# Designing a nanobody against a FeoA domain protein

The surface this nanobody covers on its target, a FeoA domain protein from Eubacteriales, has three main parts: a largely hydrophobic N-terminal loop, a helix rich in charged side chains, and a strand region presenting a lysine and a phenylalanine. All structures and outcomes here come from a prediction model, and real binding may differ.

Target sequence: MPLLLAETGTSYTIVRICGSEKIKHYLESLGFIAGTAIVVVSKFNDYFLVNVKGSRIGIGREMAKRVIIR

Starting nanobody: EVQLVESGGGLVQPGGSLTLSCAASGFISSSDVLAWYRQAPGKKRELVAAIYGPGEIFYMDSVKGRFTISRDNAKNSVYLQMNSLRAEDTAVYYCARTRSSNLDDPSWGQGTLVTVSS

Residues are numbered sequentially along each chain, without an antibody numbering scheme. Substitutions are always in the binder, and each trial is compared with the parent sequence, the best design up to that point.

## Trial 1: p.Phe58Tyr

Phe58, in CDR2, lies against Met1, Pro2 and Leu5 of the target's N-terminal loop. With tyrosine here the design ranks better and becomes the parent sequence.

Tyr58 keeps the same partners, and binder Ser100 gains contact with target Arg61. Tyrosine preserves the ring and adds a hydroxyl, but the contacts do not show why that helps.

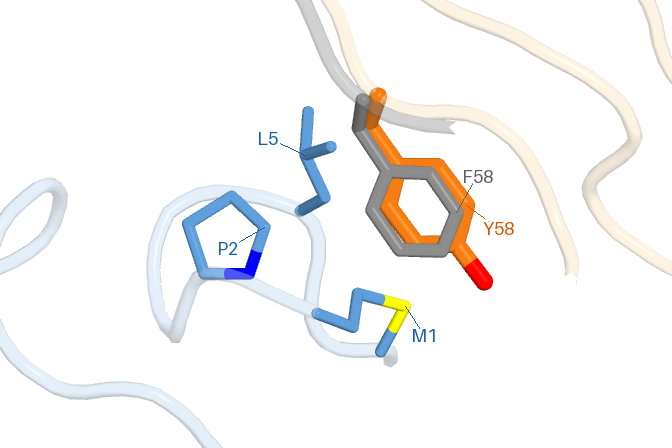
The p.Phe58Tyr substitution, with the old side chain in gray, the new one in orange, and target Met1, Pro2 and Leu5 in blue. In every panel, a dashed line is a polar contact in that particular model; a bond that most other predictions lack is treated as absent in the text.

## Trial 2: p.Tyr52His and p.Ser100Asp

Tyr52 of CDR2 spans the target's loop and helix, touching Pro2, Leu4, Leu5 and Lys65, while Ser100 of CDR3 meets target Arg61. Predicted binding is greatly reduced, and the parent sequence stands.

The model cannot place this variant reliably. A smaller, more polar ring may cover the loop poorly, though the aspartate could also be responsible.

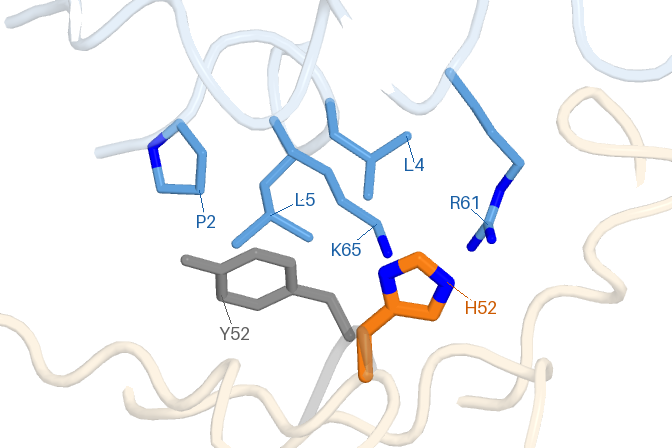
The p.Tyr52His substitution, laid onto the parent's pose, with target Pro2, Leu4, Leu5, Arg61 and Lys65.

## Trial 3: p.Tyr52Arg

Here Tyr52 alone changes, trading the ring that touches target Pro2, Leu4, Leu5 and Lys65 for a flexible, positive side chain. The variant is expected to be a weaker binder and is set aside.

The nanobody docks differently. Arg52 rests on target Phe44, hydrogen-bonds to its backbone and forms a salt bridge with Asp46. Arginine probably suits the original hydrophobic patch and neighboring lysine poorly, and new contacts elsewhere need not make a better complex.

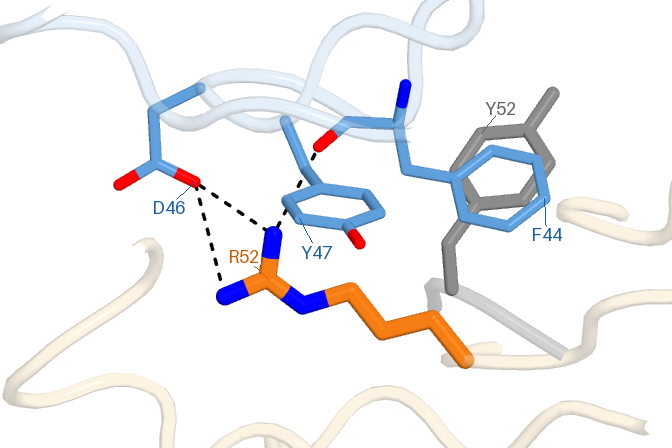
The p.Tyr52Arg substitution, with the old binder laid onto the new pose beside target Phe44, Asp46 and Tyr47.

## Trial 4: p.Tyr52Phe and p.Glu56Asp

Tyr52 covers the target's loop and shares target Lys65 with Glu56, a CDR2 residue that forms salt bridges to Lys65 and Arg66. These conservative substitutions are predicted to impair binding, so neither is kept.

Phe52 retains the tyrosine's partners. Asp56 keeps the salt bridges but sits near the negative charge of target Glu62. Binder Tyr58 gains a hydrogen bond to the target's Met1 backbone and loses Leu5, while binder Ser31 loses its hydrogen bond to Arg61. Charge repulsion may contribute, but its effect cannot be separated from that of the missing hydroxyl.

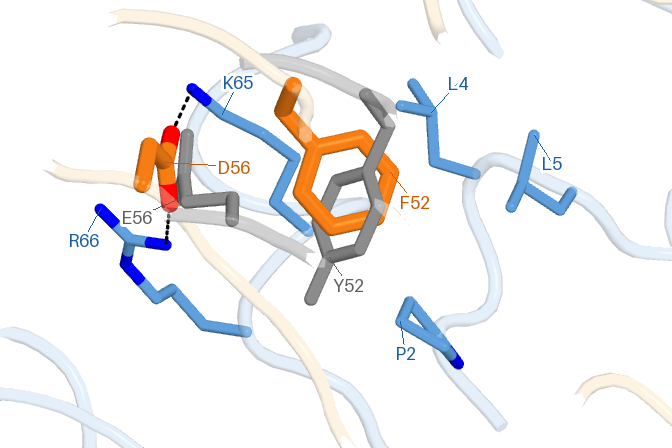
The p.Tyr52Phe and p.Glu56Asp substitutions with target Pro2, Leu4, Leu5, Lys65 and Arg66.

## Trial 5: p.Glu56Asp and p.Leu103Ile

Glu56 pairs with target Lys65 and Arg66. Leu103, in CDR3, nestles among target Lys43, Asn45, Asp46 and Phe48, with a hydrogen bond between its backbone and that of Asn45. The variant ranks worse and is dropped.

Asp56 holds the salt bridges but no longer packs against Lys65. Ile103 loses Asp46 and the backbone bond, and binder Ser100 leaves Arg61. Looser packing at either substituted site could explain the result.

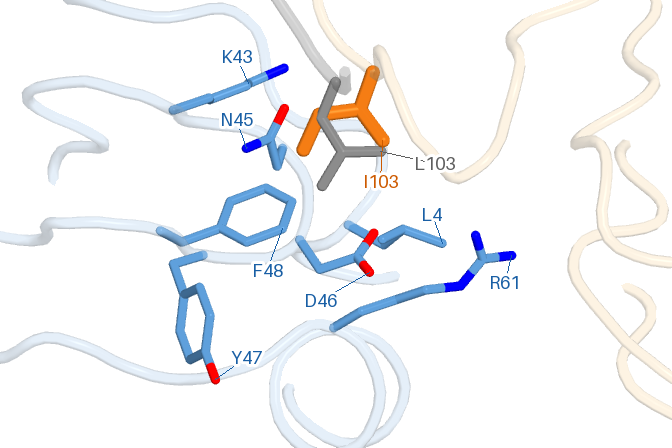
The p.Leu103Ile substitution among target residues including Lys43, Asn45, Asp46 and Phe48.

## Trial 6: p.Val33Gln and p.Tyr52Leu

Val33 of CDR1 only grazes target Leu4, Leu5 and Arg61, whereas Tyr52 sits against the loop and Lys65. This pair is predicted to destabilize the complex severely and is not retained.

Leu52 reaches the same residues as tyrosine, and Gln33 meets Leu5. Binder Ala50 and Tyr58 lose Leu5, Ser31 loses its bond to Arg61, and Glu56 nears target Glu62. A polar amide on a hydrophobic patch and the loss of a flat ring are both plausible costs.

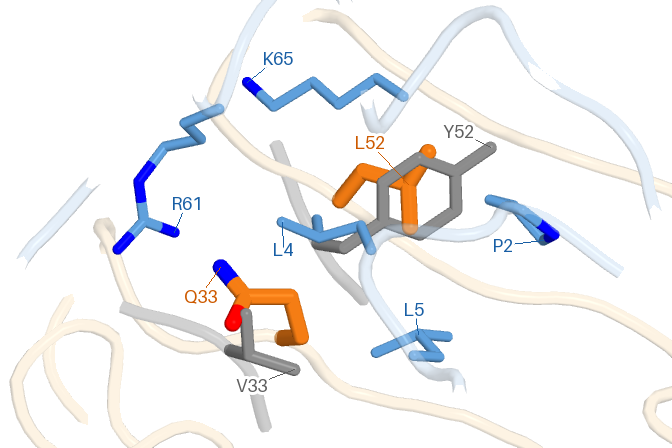
The p.Val33Gln and p.Tyr52Leu substitutions with target Pro2, Leu4, Leu5, Arg61 and Lys65.

## Trial 7: p.Tyr52Arg and p.Tyr58Phe

Between them, these tyrosines cover target Met1, Pro2, Leu4, Leu5 and Lys65. The variant ranks far worse, leaving the parent sequence in place.

No dependable binding arrangement emerges. Arg52 and Phe58 each rank below tyrosine when compared singly, so their penalties probably combine.

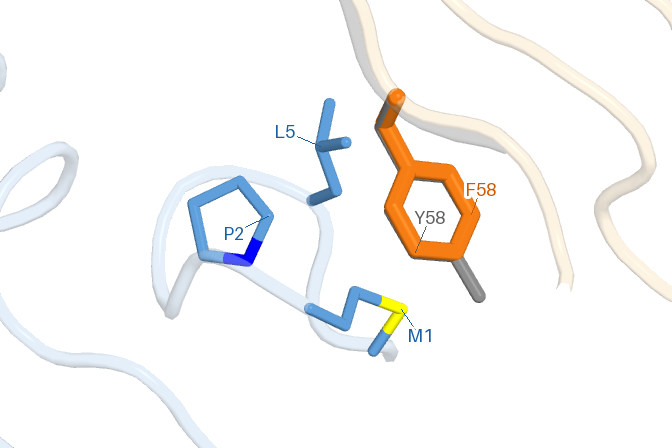
The p.Tyr58Phe substitution, laid onto the parent's pose, with target Met1, Pro2 and Leu5.

## Trial 8: p.Ser31Gly and p.Glu56Asp

Both residues face the target's helix: the backbone of Ser31, in CDR1, hydrogen-bonds to Arg61, and Glu56 engages Lys65 and Arg66. Predicted binding is reduced, and the pair is discarded.

Gly31 scarcely reaches Arg61, and Asp56 keeps its salt bridges without packing against Lys65. In CDR3, Ser100 loses target Arg61 and Leu103 loses Asn45. Every variant with Asp56 so far ranks worse, suggesting that glutamate's reach matters, although none tests it alone.

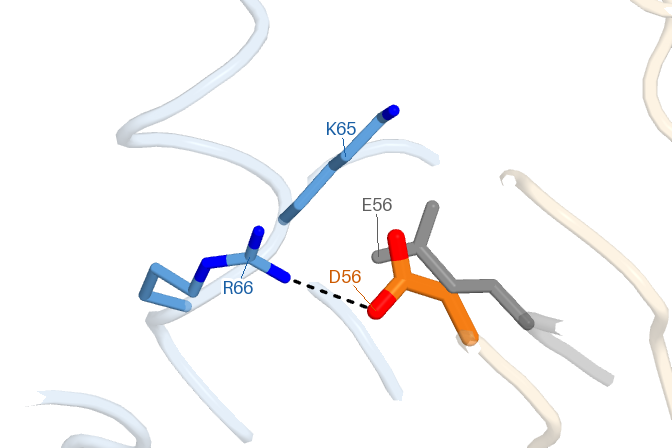
The p.Glu56Asp substitution with target Lys65 and Arg66.

## Trial 9: p.Tyr58Leu and p.Ser101Asn

Tyr58 rests on target Met1, Pro2 and Leu5, while Ser101 of CDR3 brushes Asn45 and Asp46. The result is expected to be a much weaker binder and is not carried forward.

Its placement is too uncertain for contacts to be read. Losing the aromatic ring over the N-terminus is a likely cause, but Asn101 may share the blame.

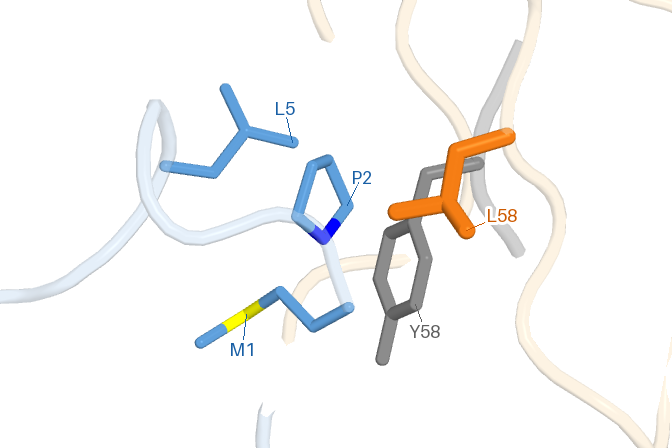
The p.Tyr58Leu substitution with target Met1, Pro2 and Leu5.

## Trial 10: p.Val33Trp and p.Tyr52Asp

Val33 lies at the fringe of target Leu4 and Leu5, which Tyr52 contacts directly. Together the substitutions are predicted to impair binding greatly, and the parent sequence stays.

The model settles on no trustworthy complex. Tryptophan may be too bulky here, and aspartate would bring a charge to a nonpolar surface.

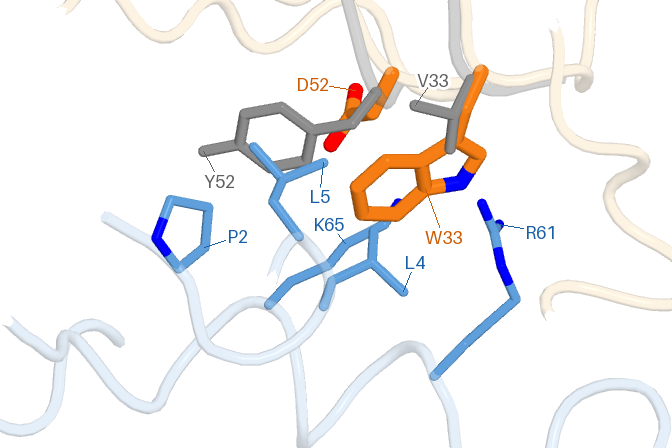
The p.Val33Trp and p.Tyr52Asp substitutions, laid onto the parent's pose, with target Pro2, Leu4, Leu5, Arg61 and Lys65.

## Trial 11: p.Thr98Phe and p.Ser100Leu

In CDR3, Thr98 has no consistent partner on the target, and Ser100 touches Arg61. Predicted binding is improved, and both substitutions enter the parent sequence.

Phe98 reaches target Leu5, and Leu100 lies against Arg61, whose side chain has a hydrocarbon stretch beneath its charged tip. Binder Val33 gains Leu5, and framework Leu47 gains Met1 and Pro2. In exchange, binder Ala50 and Tyr52 lose Leu5, and Ser31 loses its bond to Arg61. Added hydrophobic burial probably outweighs these losses, though neither substitution can be credited alone.

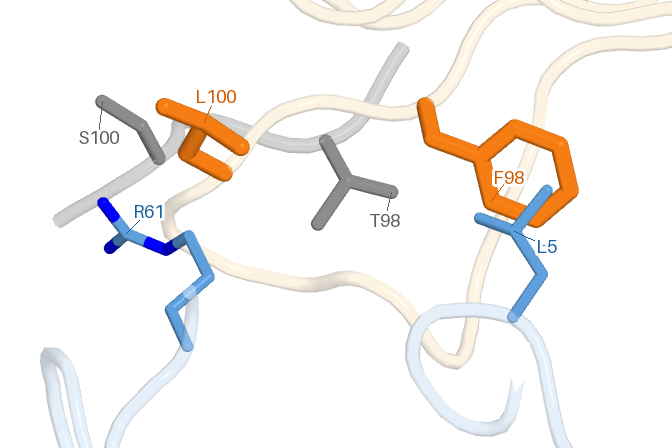
The p.Thr98Phe and p.Ser100Leu substitutions with target Leu5 and Arg61.

## Trial 12: p.Val33Ile and p.Ile57Ala

Val33 now contacts target Leu5, while Ile57 of CDR2 makes no lasting contact with the target. The pair is predicted to stabilize the complex, giving a new parent sequence.

Ile33 settles against Leu4, and binder Glu56 gains packing against target Lys65. Ala57 remains without a steady partner. A slightly larger hydrophobic residue at 33 may fit the loop better, but an indirect effect of Ala57 is also possible.

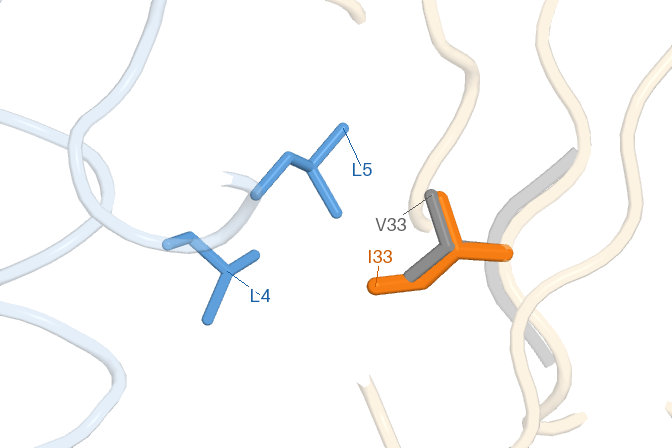
The p.Val33Ile substitution with target Leu4 and Leu5.

## Trial 13: p.Glu56Tyr and p.Leu100Glu

Glu56 forms a salt bridge with target Lys65 while lying near Glu62, and Leu100 leans on Arg61. This variant ranks far worse and is rejected.

Tyr56 touches Lys65 and hydrogen-bonds to Arg66, but the salt bridge is gone. Glu100 makes a backbone hydrogen bond to Arg61 without the charge pairing one might expect. Binder Asp104 also loses a hydrogen bond to target Thr8. The new polar contacts apparently fail to repay the lost salt bridge and leucine packing.

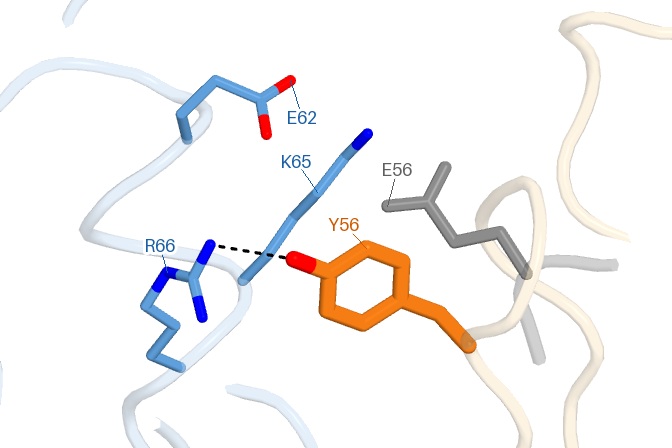
The p.Glu56Tyr substitution with target Glu62, Lys65 and Arg66.

## Trial 14: p.Ala50Thr and p.Asp104Ser

Ala50 of CDR2 makes only glancing contact with target Leu5. Asp104 of CDR3 hydrogen-bonds to the backbone and side chain of target Thr8 and forms a salt bridge with Lys43. Predicted binding is sharply reduced, so the parent sequence is unchanged.

Thr50 gains packing against Leu5, but Ser104 loses Thr8 and hardly reaches Lys43. The loss of that polar network is the likelier cause, although this trial does not isolate it.

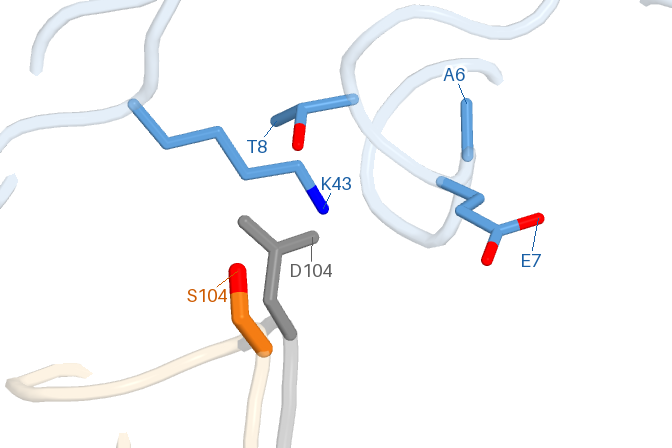
The p.Asp104Ser substitution with target Ala6, Glu7, Thr8 and Lys43.

## Trial 15: p.Tyr52Asp and p.Leu100Trp

In this parent sequence, Tyr52 touches target Leu4 and Lys65, and Leu100 touches Arg61. The substitutions are predicted to destabilize the complex greatly, and neither is adopted.

There is no reliable docking to inspect. As in trial 10, aspartate may be a poor replacement for the ring, and tryptophan could also crowd the helix.

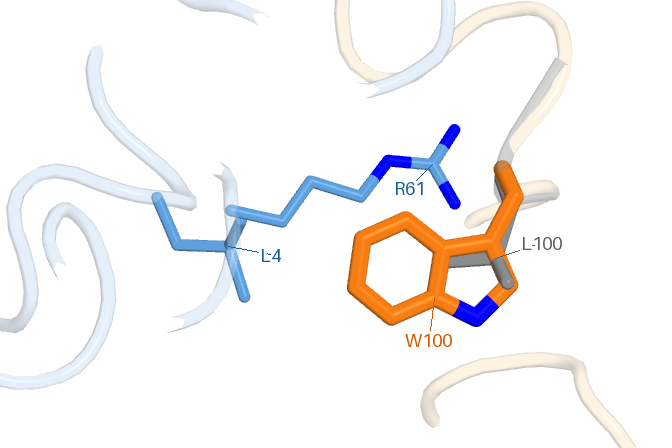
The p.Leu100Trp substitution with target Leu4 and Arg61.

## Trial 16: p.Asp104Leu

Asp104, which links target Thr8 and Lys43, is exchanged for a nonpolar residue of similar shape. The variant is expected to be a far weaker binder and is set aside.

Leu104 still touches both residues, but the hydrogen bonds and salt bridge vanish. With nothing else substituted, this is good evidence that the site favors the carboxylate's chemistry over simple filling of space.

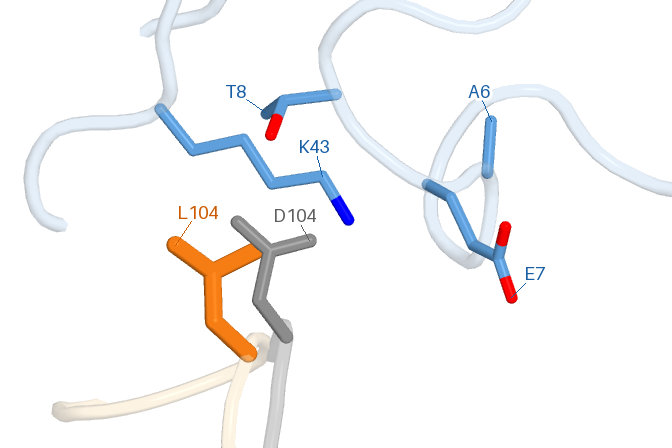
The p.Asp104Leu substitution with target Ala6, Glu7, Thr8 and Lys43.

## Trial 17: p.Leu103Ile

Leu103 now lies against target Leu4 and Phe48, joining the loop to the strand region. Its isomer ranks far worse and is not kept.

Ile103 contacts Leu4, Leu5 and Lys43 but loses Phe48, and binder Glu56 stops packing against Lys65. Branching closer to the backbone probably spoils the fit. Phe48 may not be the whole explanation, since the variant in trial 5 keeps that contact and also ranks worse.

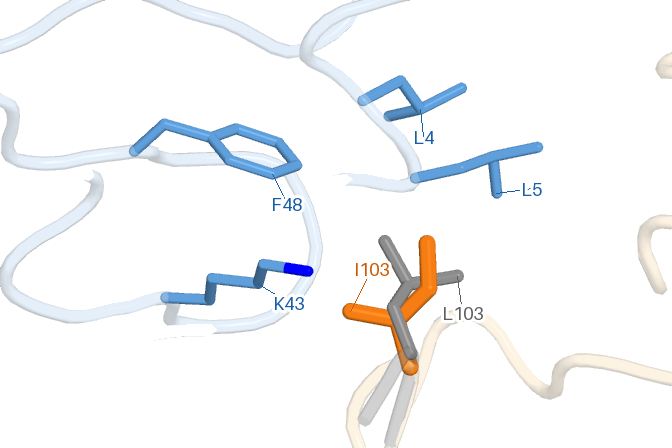
The p.Leu103Ile substitution with target Leu4, Leu5, Lys43 and Phe48.

## What this target wants from a binder

The best design overall comes from trial 12: EVQLVESGGGLVQPGGSLTLSCAASGFISSSDILAWYRQAPGKKRELVAAIYGPGEAYYMDSVKGRFTISRDNAKNSVYLQMNSLRAEDTAVYYCARFRLSNLDDPSWGQGTLVTVSS

It carries p.Val33Ile, p.Ile57Ala, p.Phe58Tyr, p.Thr98Phe and p.Ser100Leu. It ranks far better than the starting nanobody, and its interface is predicted with confidence.

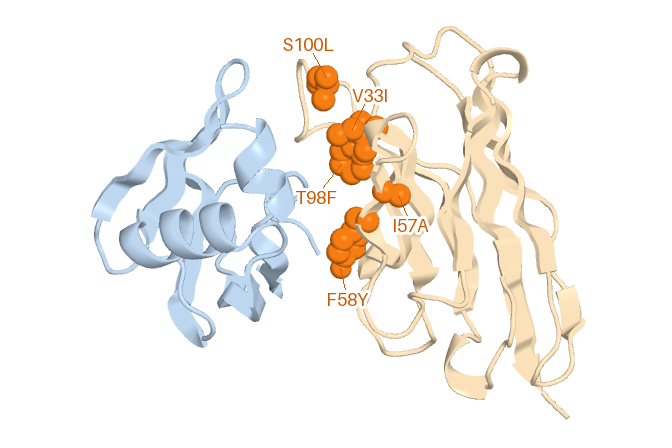
The whole final complex, with the target in pale blue, the binder in pale orange and side chains that differ from the start as orange spheres.

The predictions favor hydrophobic and aromatic cover for the target's N-terminal loop. Binder Ile33 and Tyr52 meet Leu4, Phe98 meets Leu5, and Leu47 spans Met1, Pro2 and Leu5. Binder Tyr58 lies on Met1, Pro2 and Ile68 and hydrogen-bonds to the Met1 backbone. Leucine is preferred at binder position 103, against Leu4 and Phe48, and appears to suit position 100, against Arg61.

Around this patch, the favored design sets acidic side chains opposite the target's basic ones. Binder Asp104, holding Thr8 and Lys43, has the clearest support. Binder Glu56 pairs with Lys65, though it is only ever varied alongside another position, and framework Asp61 pairs with target Arg16 but is untested.

The single substitutions argue against arginine at 52, isoleucine at 103 and leucine at 104. Less directly, the paired ones disfavor giving up tyrosine at 52 or 58, shortening or neutralizing Glu56, and placing glutamine or tryptophan at 33, or an acid or tryptophan at 100. Even a substitution that keeps the same neighbors can reduce predicted binding, so the shape and chemistry of each contact deserve attention.